Side-chain replacements in a minibinder against a Vibrio sugar kinase

The starting design was an 86-residue minibinder that lay with its third strand along a strand of the target, 3-deoxy-D-manno-octulosonic acid kinase from Vibrio. All structures here were modeled, and every verdict on binding was a prediction drawn from those models rather than a measurement.

Target sequence: MASWLMIVICFLAGKKTRSYQEFRLLNHLIAENVNVPRPIAAQAIKIGCFYRADLISEKITDAQDLVAILTKQPLSSAVYVKIGEEIAKMHRAGVDHTDLNIHNIMIDVDERVWIIDFDKCRYQAGQGWQKNNLARLKRSFYKEQKKRQIDWQEHDFSALLQGYYQNTQ

Starting binder sequence: MLEVIIRRTSAEGTTETKERVPDAEAALERLLAVLAESPNVPKDVIRERREPFRKDMRNVEENGAITEILFLDGDAEREVGVKKIN

Structure prediction before any mutation:
Amino acid sequence: MASWLMIVICFLAGKKTRSYQEFRLLNHLIAENVNVPRPIAAQAIKIGCFYRADLISEKITDAQDLVAILTKQPLSSAVYVKIGEEIAKMHRAGVDHTDLNIHNIMIDVDERVWIIDFDKCRYQAGQGWQKNNLARLKRSFYKEQKKRQIDWQEHDFSALLQGYYQNTQ
Amino acid sequence: MLEVIIRRTSAEGTTETKERVPDAEAALERLLAVLAESPNVPKDVIRERREPFRKDMRNVEENGAITEILFLDGDAEREVGVKKIN
Repeated sequence: MASWLMIVICFLAGKKTRSYQEFRLLNHLIAENVNVPRPIAAQAIKIGCFYRADLISEKITDAQDLVAILTKQPLSSAVYVKIGEEIAKMHRAGVDHTDLNIHNIMIDVDERVWIIDFDKCRYQAGQGWQKNNLARLKRSFYKEQKKRQIDWQEHDFSALLQGYYQNTQ
Repeated sequence: MLEVIIRRTSAEGTTETKERVPDAEAALERLLAVLAESPNVPKDVIRERREPFRKDMRNVEENGAITEILFLDGDAEREVGVKKIN
């Protein structure tokens, strides 16, 4: 009965279960003390053969993404350590952010680190994927340096890795 | 005519009601009322979402869109679906 009802709901809603899975994943991350936008509702809209799935979340007040910051000024090593710490918490919670990049990290006025854009994230067991997340993030710094001349150095990423590995579990 | 389908799923099971409303504005007010019943949906979010949801309800009425909104209500999951009916 429950399986049949779940199948019917998913069929009628189209992409509803994926948006719902993102909703559940974010609530898990919040319970694990990872700074992510609090999800409020998952919405699905279907018009003929077109489909839109949205997540309604609380806004992160007084925050800027890393690219917006780094085109204007550098960040301290202490902030990069905090970025590494936040990613480590996400990884300890078992969440693989498969497209992790510089645009997915925000810093608020209190220098708290936030991770955003979980629409392609998943629970992942095993090893290796954590290093892939970090490698993709590093490549995204080089990409944005070429595009927008962001103010960062290799030693900034070393500080990030220091934060990531300092509480290995 | 629009149909508003309201579901509540808890450990005790699922309940569902279906309500007919005359137009997009009536569907909007019903959706906002159900959202307001949840302690998990902040009042300021409901206020900010009024206009986007109004556009969605007009899309259901004018273009035959089907929309569904899923949110928490304490320990339960709630879903509000809206569709056009003949």

Binder residues I66, E68 and L70 formed backbone hydrogen bonds with target K46, A44 and A42. The binder's second helix and the loop before it covered target I40, I45 and I56, while binder D56 hydrogen-bonded to target Q43 and formed a salt bridge with R52. Binder L70, L72 and E77 met a target helix carrying Y20, F23 and R24. Each mutant was made from the running best, initially this design, and compared with it.

When E68Y was introduced into the running best, predicted binding was greatly weakened. The glutamate in the binder's third strand had formed a salt bridge with target K16 and a backbone hydrogen bond with A44. Tyrosine kept neither and lay against target I45. The binder shifted, and its residues 67 and 69 took up backbone bonds to target K46 and A44, suggesting that the ring had pushed the strand out of register.

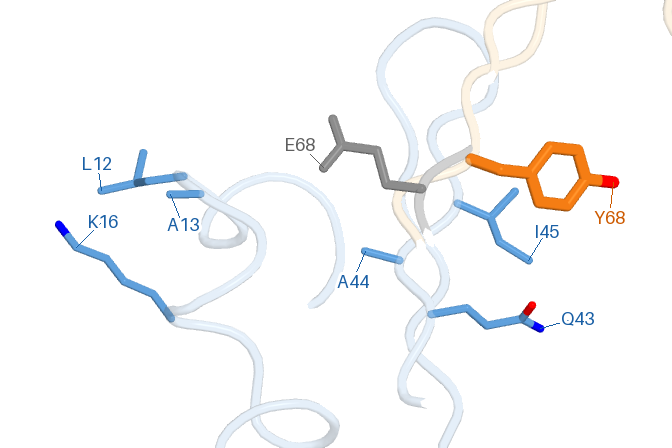
E68Y near target K16, A44 and I45, with the old side chain gray, the new one orange and target residues blue. In every panel, a dashed line is a polar contact in that particular model; only those that persist from model to model count as bonds in the text.

Once P42I was made, the modeled interaction was preserved at about the level of the running best. The proline, in the loop before the second helix, had rested on target I40, whereas isoleucine only grazed target E58. The proline contact seemed dispensable, although new contacts from binder T67 and E68 may have compensated.

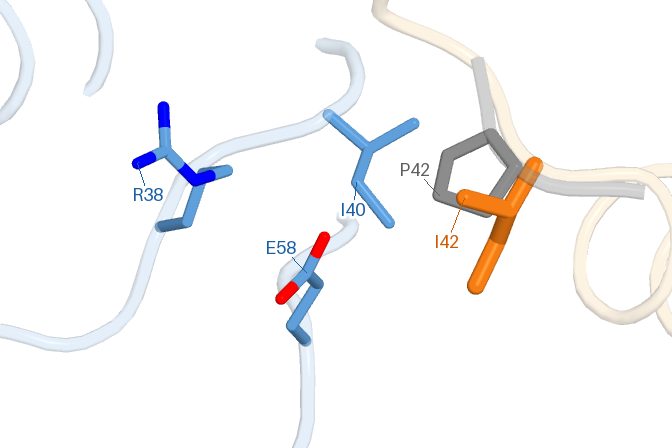
P42I with target R38, I40 and E58.

The E68L mutation spared predicted affinity. Like tyrosine, leucine gave up the bonds to target K16 and A44, settled against I45 and shifted the binder. Those shared changes therefore could not by themselves explain the tyrosine result. The smaller, more flexible leucine was probably easier to accommodate.

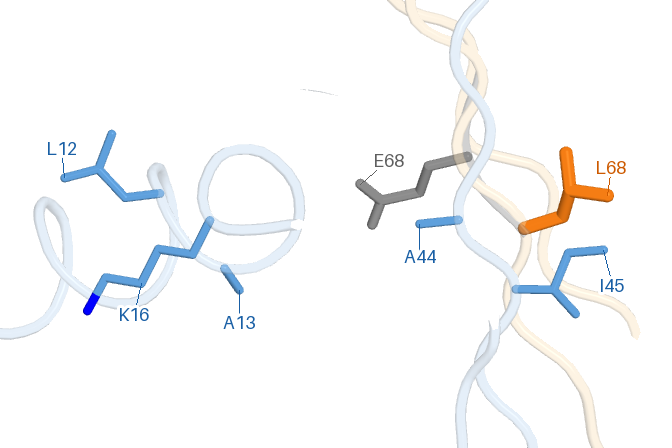
E68L with target K16, A44 and I45.

When V41A was introduced, computed binding was left essentially unchanged. The loop valine had leaned on target I40, which the shorter alanine scarcely reached. This hydrophobic contact apparently contributed little, perhaps because binder P42 and V45 also covered I40.

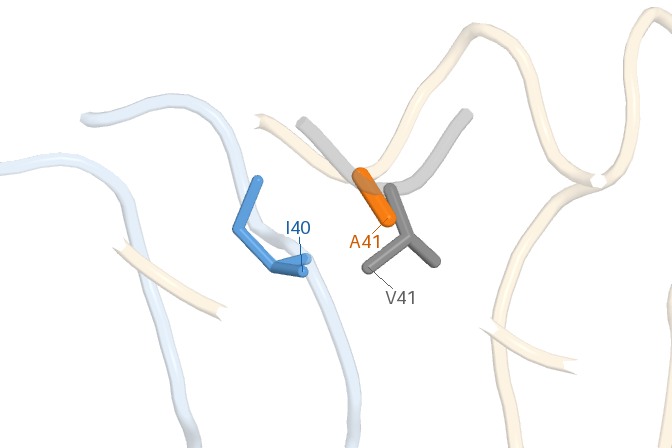
V41A beside target I40.

Once N40E+V45A was made, the predicted interaction held about steady. The loop asparagine had only brushed target R38 and I40, and glutamate merely brushed R38, forming no salt bridge despite its complementary charge. In the second helix, alanine still reached target I40 as valine had. This part of the binder again appeared forgiving.

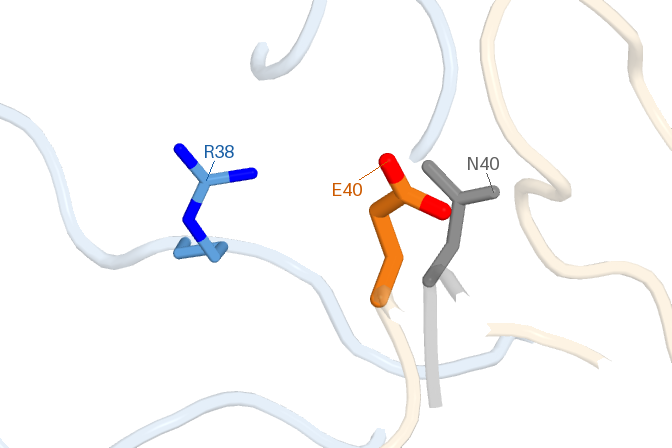
N40E beside target R38.

The D73Q mutation boosted predicted affinity, and this mutant became the running best. Neither the aspartate nor the glutamine, late in the third strand, made a lasting contact with the target, so direct contacts did not explain the gain. Elsewhere, binder N59 now met target I47, and binder A65 and T67 met I45, while the salt bridge from binder E79 to target K16 disappeared. Removing a negative charge may have subtly changed how the strand sat.

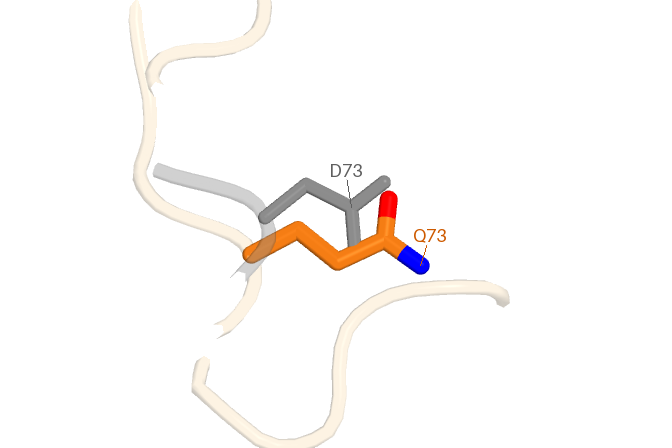
D73Q, with no target residue near enough to be drawn.

When L72V+V82G was introduced, predicted binding was greatly weakened, and the model could no longer place the binder reliably. L72 in the third strand had lain against target F23, while V82 in the fourth had no persistent target contact. Valine may have been too short to reach the aromatic ring, or glycine, which favors strands poorly, may have loosened the binder's own sheet. The pair did not separate these possibilities.

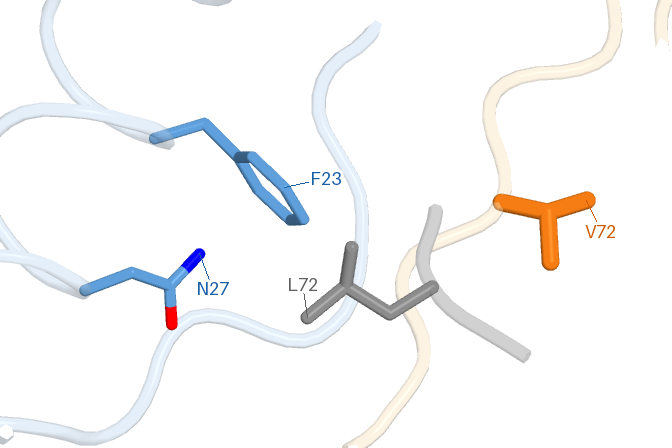
L72V laid onto the earlier design's pose, with target F23 and N27.

Once A65D+F71V was made, the modeled interaction was severely undermined. The alanine in the loop before the third strand had touched target I45 and I47, but aspartate retained only I47. The phenylalanine in that strand had covered target A41, whereas valine made only glancing contact with I40 and A41. Either a charge beside two isoleucines or the loss of a large hydrophobic surface could have been costly.

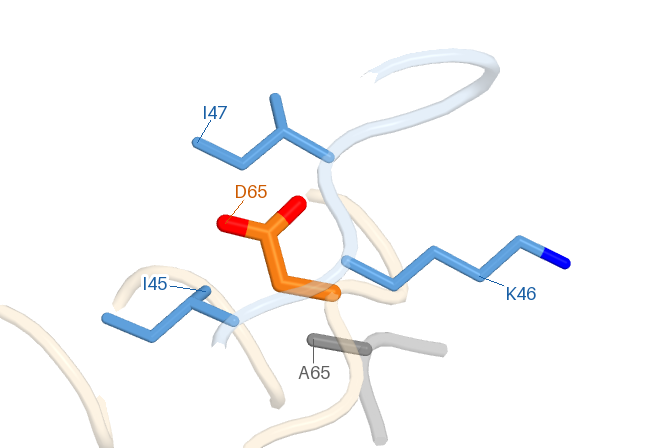
A65D with target I45, K46 and I47.

The I69L+L70A mutation left predicted affinity about where it was. Leucine at binder position 69 kept the contact with target Q43 and added A41. Alanine at 70 lost target F23 but retained Y20 and the backbone bond to A42. Binder E77 gained a hydrogen bond to target Y20, while binder T67 lost its bonds to Q43 and A44. Gains and losses may have balanced, and a large side chain at 70 was not essential in this combination.

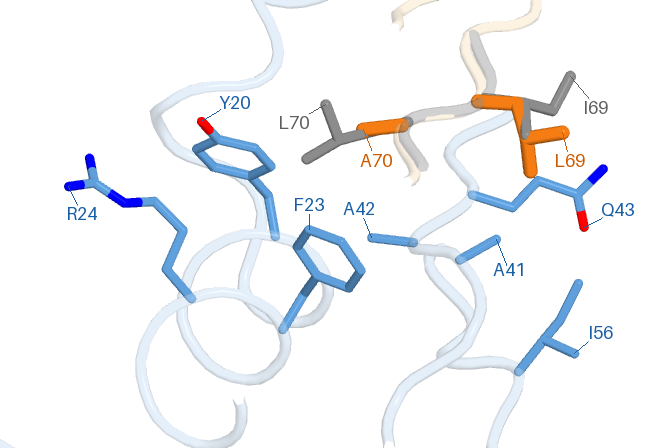
I69L+L70A with target Y20, F23, A41, A42 and Q43.

When A65V+I69L was introduced, computed binding was essentially unchanged. Valine touched target I45 and I47 just as alanine had, and leucine again extended from target Q43 to A41, though binder R49 and F53 lost their contacts with Q43. Both replacements kept a nonpolar side chain in a largely nonpolar setting, which plausibly explained the tolerance.

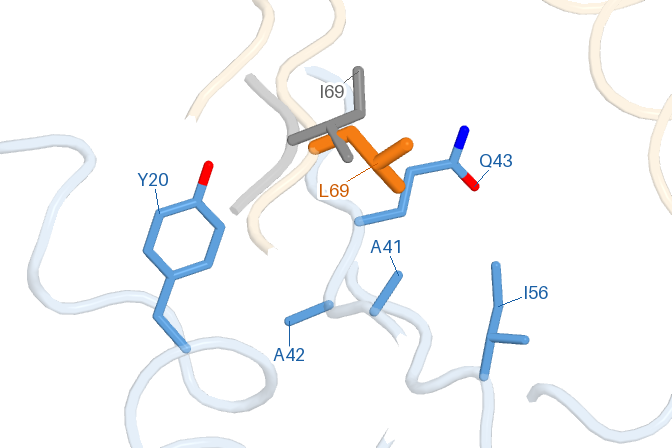
I69L with target A41, Q43 and I56.

Once D56A was made, the predicted interaction was undermined. This aspartate in the second helix had hydrogen-bonded to target Q43, lain against I45 and formed a salt bridge with R52. Alanine lacked the carboxylate and hardly reached Q43 or I45. Nearby, binder N59, A65 and T67 also lost contacts. As a single replacement, it gave direct evidence that the aspartate mattered, probably by fastening the helix to the target's sheet.

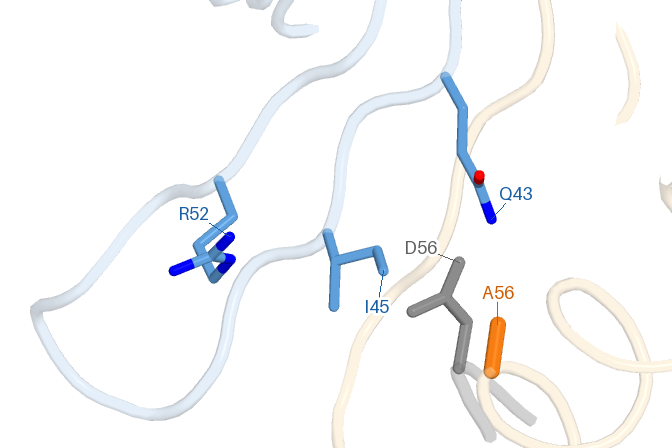
D56A with target Q43, I45 and R52.

The F71W+E77S mutation spared predicted affinity. Tryptophan covered target A41 as phenylalanine had, so there appeared to be room for a larger ring. Serine in the fourth strand gave up the glutamate's salt bridge to target R24 and found no lasting partner. Exposed salt bridges often contribute little because water competes for both charges, although the other replacement could have masked a cost.

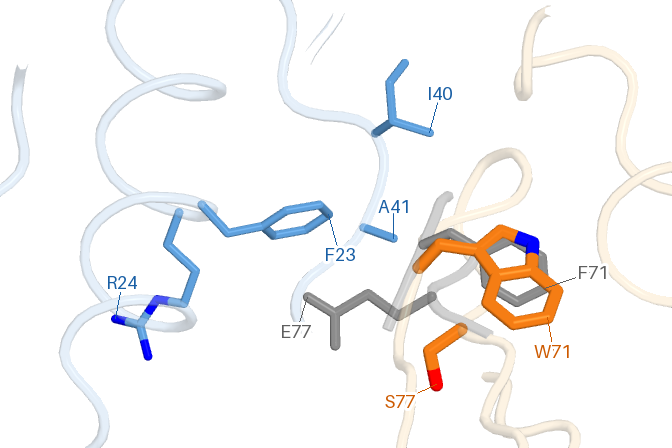
F71W+E77S with target F23, R24, I40 and A41.

When N63Y+E68G was introduced, predicted binding was improved, and this mutant became the running best, with D73Q retained. Position 63, at the end of the second helix, only skimmed target I47 as either asparagine or tyrosine. In the preceding running best, binder E68 had lain against target Y20 and hydrogen-bonded to it. Glycine surrendered those contacts but kept the backbone bond to target A44, and binder E79 took over both interactions with Y20. Removing the side chain may have eased crowding, but neither replacement was tested alone, so the gain belonged to the pair.

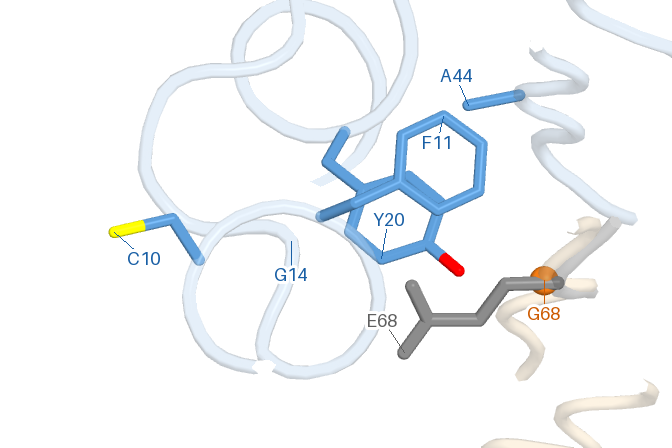
E68G with target F11, G14, Y20 and A44.

Once K83P was made, the predicted interaction was severely undermined, and no dependable binding arrangement emerged. The lysine in the fourth strand had no steady partner on the target. Proline lacks a backbone amide hydrogen and restricts backbone angles, so it probably disturbed the binder's sheet, which supported the binding strand.

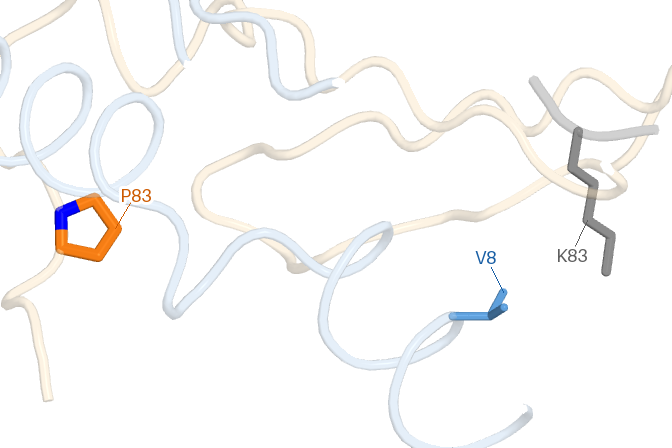
K83P laid onto the earlier design's pose, with target V8.

The R49L+I69V mutation left predicted affinity much the same. In the running best, R49 in the second helix lay against target I56 and no longer hydrogen-bonded to Q43. Leucine kept the I56 contact, suggesting that the arginine had served mainly through its hydrocarbon stem. Valine, branched and nonpolar like isoleucine, still rested on target Q43.

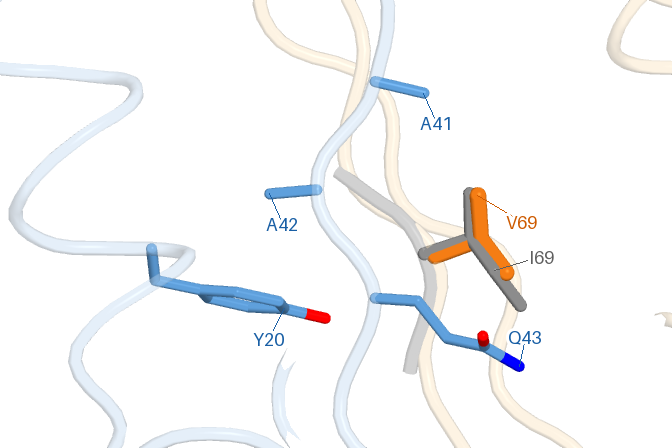
I69V with target Y20, A41, A42 and Q43.

When I69S+E77D was introduced, computed binding was greatly weakened. Serine exchanged the nonpolar contact with target Q43 for a hydrogen bond, and the shorter aspartate lost touch with target R24. The binder shifted, and its T67 lost hydrogen bonds to target Q43 and A44. Since the R24 salt bridge had been lost before without evident harm, the polar residue at 69 was the likelier cause, though aspartate's poor fit to strands could also have contributed.

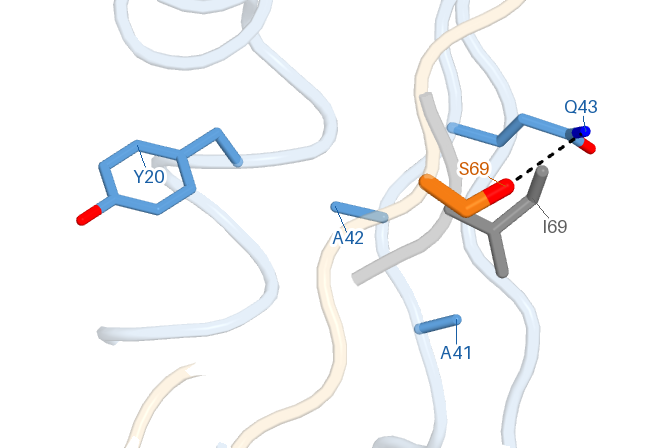
I69S with target Y20, A41, A42 and Q43.

Once R49E+F71W was made, the modeled interaction was undermined. Glutamate still touched target I56 and tryptophan still covered target A41, but binder F53, D56 and T67 all lost interactions with target Q43. Tryptophan had been tolerated in an earlier combination, so suspicion fell on the negative charge at 49, although this pair could not establish that.

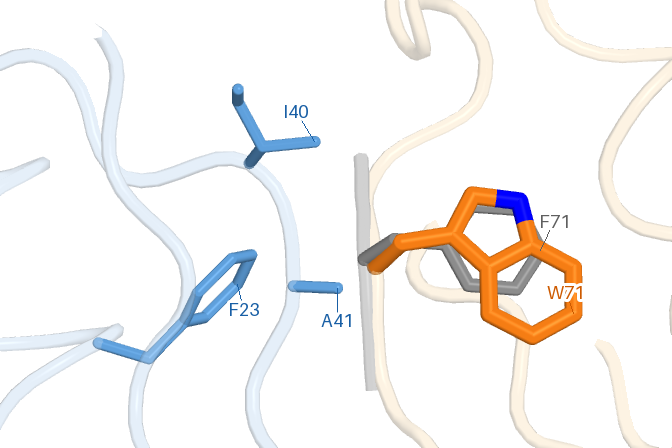
F71W with target F23, I40 and A41.

The best design overall carried N63Y+E68G+D73Q. It was predicted to bind far better than the starting design, and its interface was modeled with confidence.

Final binder sequence: MLEVIIRRTSAEGTTETKERVPDAEAALERLLAVLAESPNVPKDVIRERREPFRKDMRNVEEYGAITGILFLQGDAEREVGVKKIN

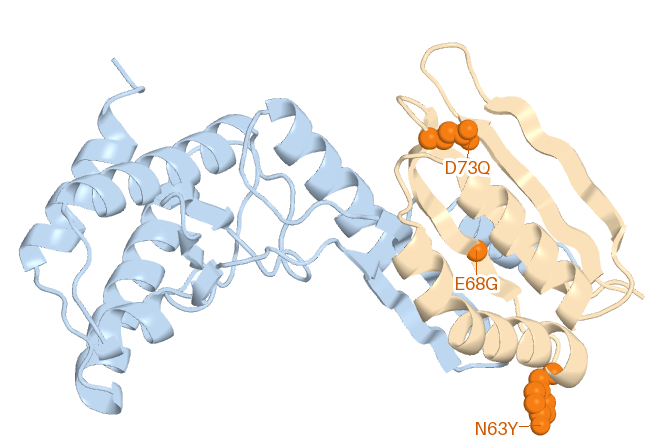
The final complex, with the target pale blue, the binder pale orange and the side chains that differ from the start as orange spheres.

The predictions favored a binder whose positions 66, 68 and 70 paired through the backbone with target K46, A44 and A42, with aspartate at binder position 56 engaging target Q43 and R52. Around this core they favored a small nonpolar residue at 65 against target I45 and I47, an aliphatic one at 69 against Q43, and an aromatic one at 71 over A41. Position 49 accepted arginine or leucine against target I56, and the best design retained L72 against target F23 and E79 against Y20. Glutamine was preferred to aspartate at 73, and glycine at 68 did well together with tyrosine at 63. The contacts around target I40 and the salt bridges to K16 and R24 appeared negotiable.

The clearest replacements to avoid were tyrosine at binder position 68, alanine at 56 and proline at 83. With less certainty, because they came in pairs, the predictions also argued against acidic residues at 49 and 65, serine at 69, aspartate at 77, valine at 71 or 72, and glycine at 82.